# Nanobody replacements against a ketosteroid isomerase-like protein

The target is a ketosteroid isomerase-like protein from Actinoplanes: MERDLPDVIAEITAAFEAYERALVADDVEGILAFFAPAAVRFGIADQQIGIEEQARWRRAQGGLPPGRRLKDTIIQGYGESVAVVTTLFGYPGSDVLGRQSQTWVRLPEGWRIVTAHVSEPARQPT

The starting binder is a nanobody: QVQLAETGGGLVQPGGARTLSCAASESVSSFMYIGWYRQAPGKPRELVAEIFRDGTTYYGDSLKGRFTISRDNAANTVNLQMNNLAPEDTALYYCNAVRFPNGRQYDYWGQGTQVTVSS

This is the structural model for those sequences.
Amino acid sequence: MERDLPDVIAEITAAFEAYERALVADDVEGILAFFAPAAVRFGIADQQIGIEEQARWRRAQGGLPPGRRLKDTIIQGYGESVAVVTTLFGYPGSDVLGRQSQTWVRLPEGWRIVTAHVSEPARQPT
Amino acid sequence: QVQLAETGGGLVQPGGARTLSCAASESVSSFMYIGWYRQAPGKPRELVAEIFRDGTTYYGDSLKGRFTISRDNAANTVNLQMNNLAPEDTALYYCNAVRFPNGRQYDYWGQGTQVTVSS
């Protein structure tokens, strides 16, 4: 299995950039378009099995706080049809960094997220 | 090797306007996004505005309506038009850009340009 094929890295980089843009803009339908129909997402305090559950959840949510920054993003390719994106993310005024991982698969309609996981470390008491 | 250079800072009267410019040593369209952050003394750095590769813009919550970001591909700059400036807009303004060459994140920052709104 070939790793980090240049065409796979370029395609996933473009897809991930578009996903992040939709996420920051609170473009709910644009976000959903990046997920496969059966995709499973584990959020910090929530989970969705399949795109219909995710659609209901995202339509009920507000947008992200401003100033989301990614840190140490890594995009890895495995053959021609699978890629993994991992990143840290943070917001101004907090030292707490969240963690995000996504598995992308090339489907006939294009690259799609099939699994996503978001977590954060435990907070210190105030 | 990417270099970002800010210009346009200085002293401004309250209610005034100013345009900041960020010149890049590489194409401004080569970044996932490029934009502006600011930091006042003793405060965390905050997002002012950013423009994505496709031209989509995003603004910090407190800055809507007064600031406009634009990209000039011919001049290879990203500009921040600031209107109706107030003393709370006094800060060091930084140009920032992000991209993922070879699947790894690279963040670039300028040295910053000072905007001071007199009280």

The site combines a helical face of the target, running from I9 to A25, with a loop and strand stretch from P66 to I75. The nanobody's CDR1 and CDR2 lie mainly against the helix, its framework meets P66, G67 and R69, and CDR3 reaches both parts. Numbering is sequential along each chain and follows no antibody scheme.

All structures and binding outcomes here are computed predictions, not experimental measurements. Each round is compared with the parent, the best design up to that point.

## Round 1: Q to Y at position 105

In CDR3, Q105 lies along the target's L70, K71 and T73, hydrogen bonding to T73 and to the backbone of L70. The replacement is strongly disfavored by the calculation. The variant has no reliable docked position, so its contacts cannot be read. Losing the amide's hydrogen bonds may be costly in this parent.

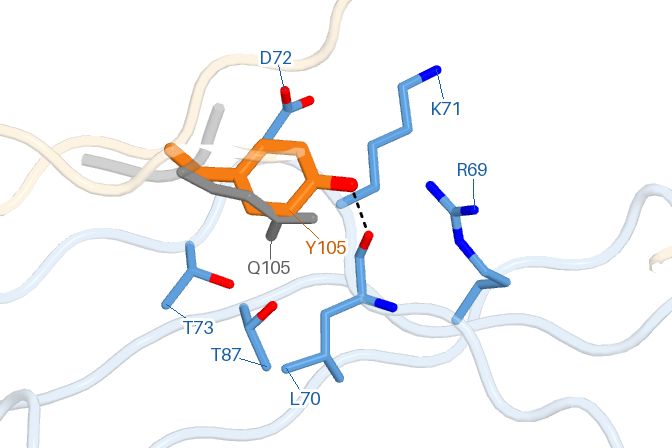
Q to Y at position 105 beside target L70, K71 and T73, with the old side chain gray, the new one orange and target residues blue. Dashes in these pictures mark polar contacts in a single prediction; the discussion ignores those that don't recur across predictions.

## Round 2: D to G at position 54, F to L at position 100

The binder's D54 forms a salt bridge with target R21, while F100 rests on the target's T13, F16, E17, T73 and I75. Together the replacements are expected to hurt. G54 only grazes R21, and L100 keeps T13, F16 and T73 but lets go of E17 and I75. Either the missing charge or the smaller hydrophobic surface could contribute.

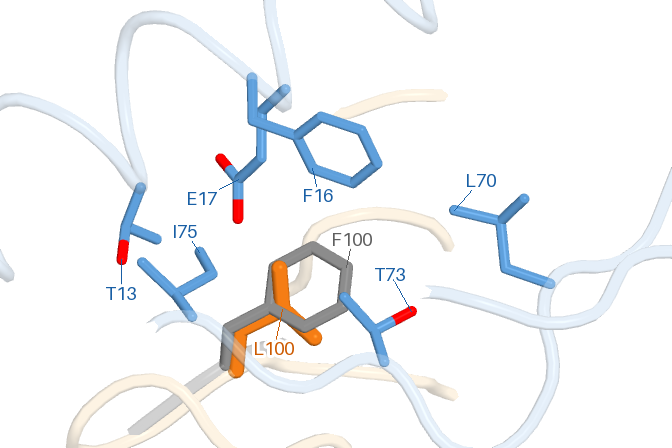
F to L at position 100, with target T13, F16, E17, T73 and I75.

## Round 3: F to Y at position 100

This adds a hydroxyl to the CDR3 ring that sits between the target's helix and strand. It is predicted to impair binding severely. Y100 retains only T13 and T73, and the binder's M32, Q105 and W109 lose their packing against target E20, L70 and R69, respectively. The pocket probably cannot accommodate the polar tip without shifting the whole binder.

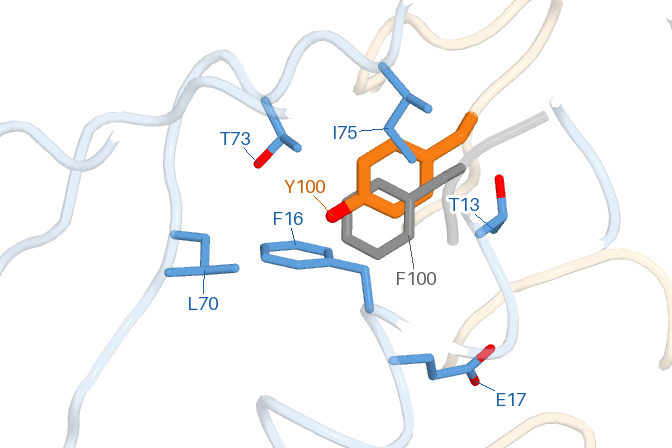
F to Y at position 100, with target T13, F16, E17, T73 and I75.

## Round 4: M to F at position 32, D to S at position 54

M32 of CDR1 leans on target E17 and E20, and D54 pairs with R21. The combination is computed to be highly unfavorable, and no dependable complex emerges. A rigid ring may fit the helix less well than flexible methionine, but serine also removes the salt bridge, so the effects cannot be separated.

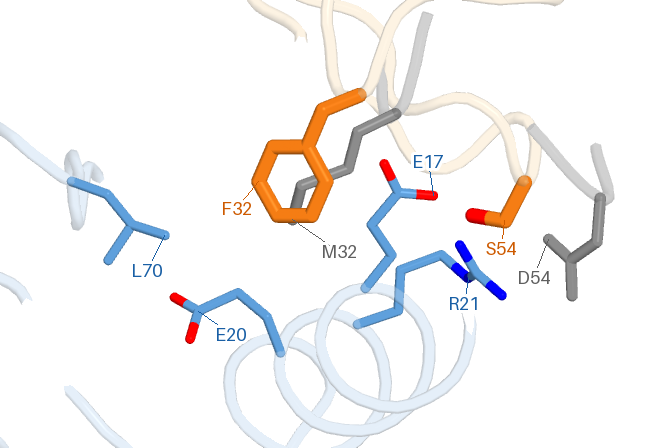
M to F at position 32 and D to S at position 54, with target E17, E20 and R21.

## Round 5: D to G at position 54

Here the CDR2 aspartate that meets target R21 is replaced alone. Predicted binding diminishes sharply, and the binder's placement becomes uncertain. This suggests that the charge pair anchors CDR2. The contacts do not explain why the same glycine costs less alongside L100 in round 2.

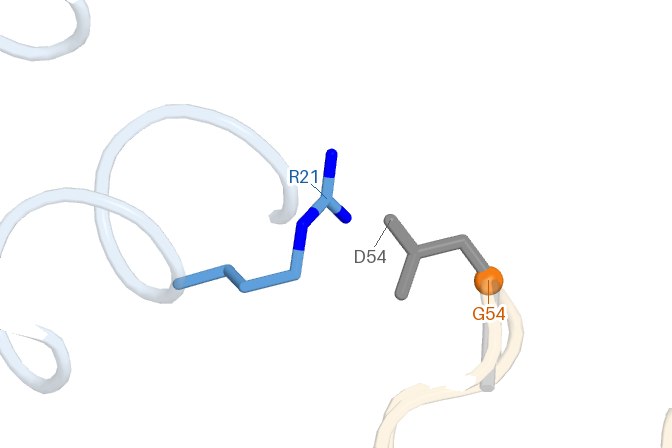
D to G at position 54 near target R21, with the variant laid onto the parent's pose.

## Round 6: R to Y at position 53

The binder's R53 makes a salt bridge with target E17. The calculation heavily disfavors tyrosine here and finds no convincing arrangement. A neutral ring cannot balance the glutamate's charge, which is the likely cost.

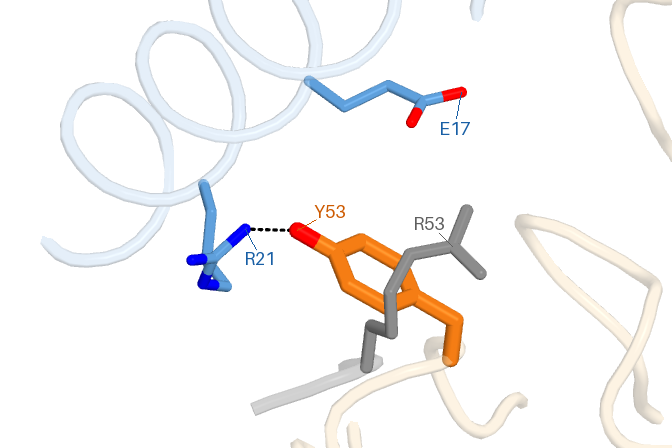
R to Y at position 53, with target E17 and R21.

## Round 7: Y to K at position 33, D to S at position 54

Y33 of CDR1 only brushes target R69, while D54 holds R21. The pair is expected to hurt badly, again leaving the docking unresolved. Removal of the aspartate could be enough to account for this, so the round says little about lysine at 33.

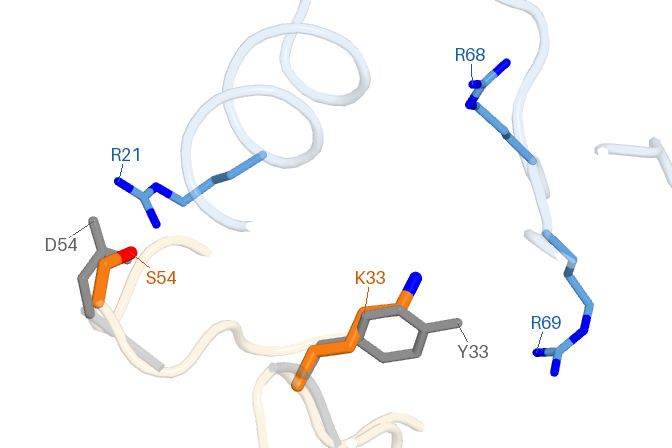
Y to K at position 33 and D to S at position 54, laid onto the parent's pose, with target R21, R68 and R69.

## Round 8: D to Q at position 54

A longer, neutral side chain takes the place of the salt bridge partner of target R21. The replacement is computed to be unfavorable. Q54 still lies against R21, but the ionic bond is gone. Packing apparently makes up only part of what the aspartate provides.

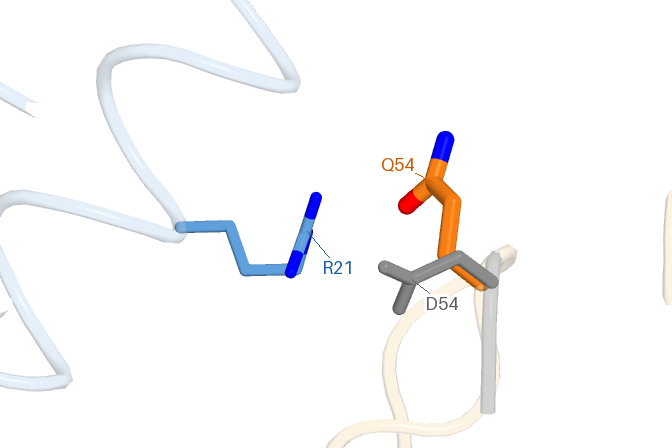
D to Q at position 54, with target R21.

## Round 9: Q to D at position 105

The binder's Q105 hydrogen bonds along the target strand at L70 and T73. Aspartate is predicted to diminish binding greatly, and the variant yields no trustworthy structure of the complex. It is shorter, cannot donate a side-chain hydrogen bond and would place a charge near backbone carbonyls, any of which might matter.

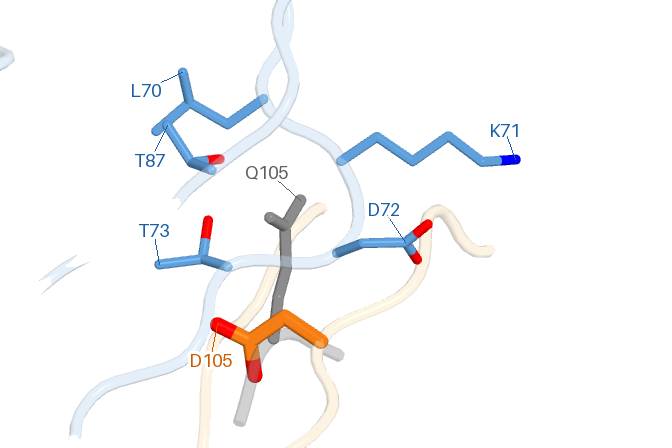
Q to D at position 105, with target L70, K71, D72 and T73.

## Round 10: N to G at position 102

N102 of CDR3 makes only glancing contact with target I9. The calculation is essentially indifferent to the replacement, and the parent stays. G102 is just as peripheral, suggesting that this side chain contributes little.

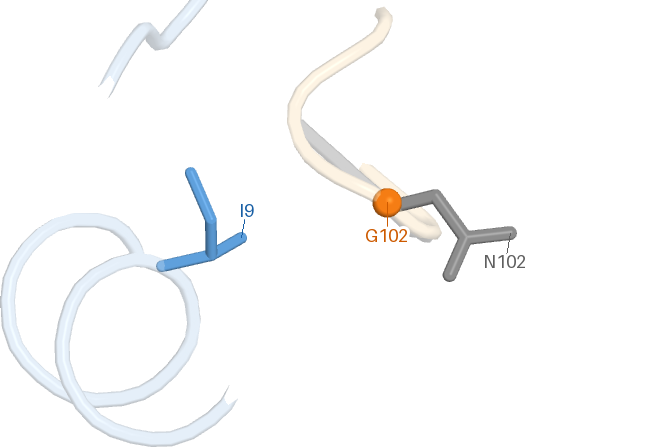
N to G at position 102, with target I9.

## Round 11: Y to V at position 58

Y58 of CDR2 sits against target V24, near the end of the helix. Valine is predicted to improve binding, and this variant becomes the parent. V58 now packs against A25. A compact nonpolar group plausibly suits this patch of small hydrophobic residues better than a long phenol does.

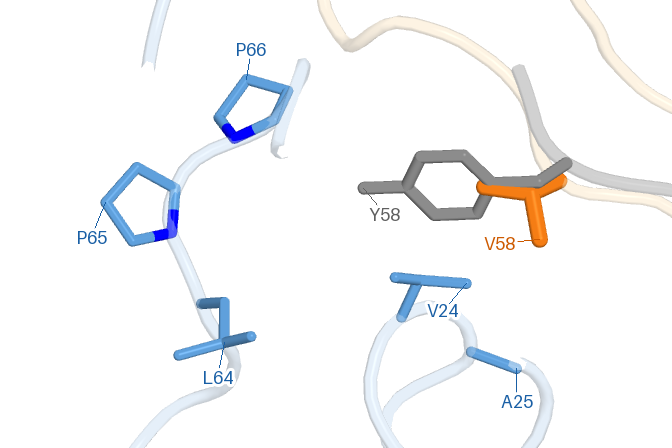
Y to V at position 58, with target V24, A25 and P66.

## Round 12: D to G at position 107

D107 of CDR3 forms a salt bridge with target R69. Glycine is predicted to impair binding markedly. It makes no lasting contact with the target, and the binder's F100 also slips off E17. The charge pair probably helps hold all of CDR3 in place.

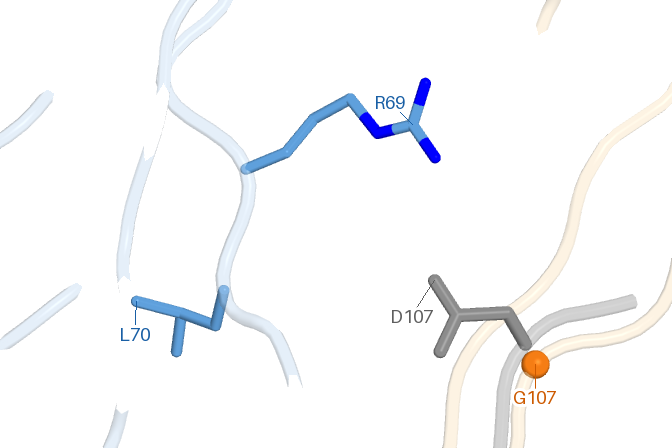
D to G at position 107, with target R69 and L70.

## Round 13: Y to R at position 33, Q to Y at position 105

In the current parent, Y33 hydrogen bonds to target R69, and Q105 bonds to T73 and the backbones of L70 and D72. The pair is favored by the calculation, and both replacements are carried forward.

R33 hydrogen bonds to the target's backbone at R68, despite bringing its positive charge near R69, and Y105 packs against L70. The interface also rearranges. The binder's Y37 moves from R69 to G67, V58 adds V24, G103 hydrogen bonds to T13, and F100 loses E17.

Tyrosine at 105 is strongly disfavored in round 1, so its effect seems to depend on context. R33, V58 or both may permit a fit that accommodates the ring, but neither new replacement can be credited alone.

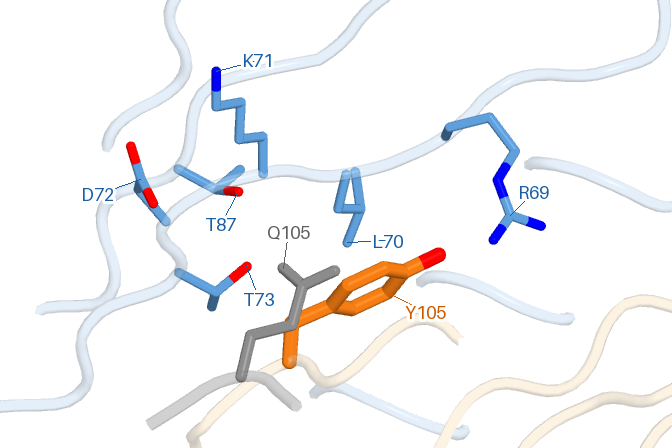
Q to Y at position 105, with target R69, L70, D72 and T73.

## Round 14: V to Y at position 58, V to Y at position 98

The binder's V58 covers target V24 and A25, while V98 of CDR3 is barely in reach of R69. The calculation strongly disfavors the two tyrosines and cannot place the binder with confidence. Crowding at 58 would agree with round 11, but the added bulk at 98 could equally be responsible.

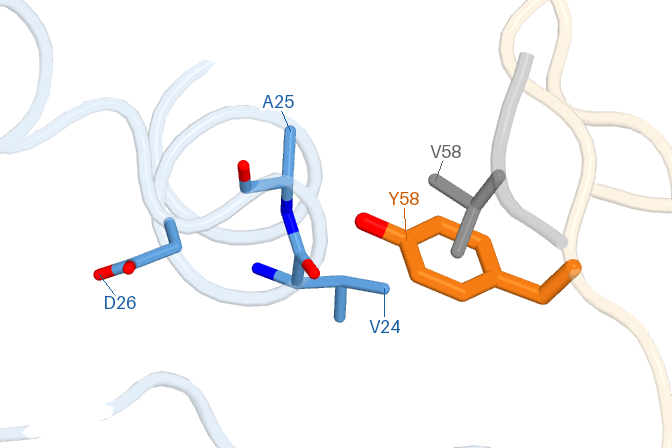
V to Y at position 58, with target V24, A25 and D26.

## Round 15: N to S at position 96

N96, at the base of CDR3, hydrogen bonds to target R69. Serine is predicted to boost binding and is kept. S96 preserves that bond, while the binder's F100 regains E17 and Y105 adds a hydrogen bond to the backbone of L70. The smaller side chain may let CDR3 settle closer.

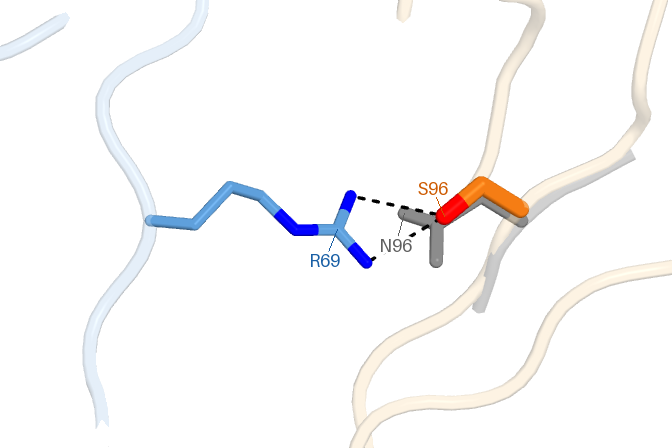
N to S at position 96, with target R69.

## The final design

The best design carries R33, V58, S96 and Y105. It has a confidently modelled interface and is predicted to bind far better than the start: QVQLAETGGGLVQPGGARTLSCAASESVSSFMRIGWYRQAPGKPRELVAEIFRDGTTVYGDSLKGRFTISRDNAANTVNLQMNNLAPEDTALYYCSAVRFPNGRYYDYWGQGTQVTVSS

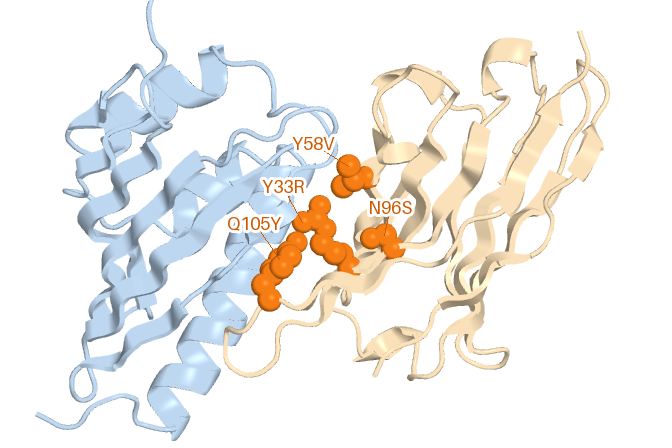
The final complex, with the target pale blue, the binder pale orange and side chains that differ from the start as orange spheres.

## What this target wants

The predictions favor opposite charges at the main anchors: binder R53 against target E17, D54 against R21, and D107 against R69. Every variant that neutralizes one of these is computed to be unfavorable.

Between the helix and strand, they favor phenylalanine at binder position 100. Tyrosine is best avoided there, and leucine, tried only in a pair, covers less of the pocket. Position 58 is best served by compact, nonpolar valine against target V24 and A25, and position 96 by small, polar serine that still reaches R69.

At binder position 105, the calculation prefers glutamine to aspartate or tyrosine in the starting design, and favors tyrosine only in the company of R33 and V58, so these are best kept together. Position 102 tolerates glycine, while aromatic rings at 32 and 98 appear only in disfavored pairs and remain untested alone.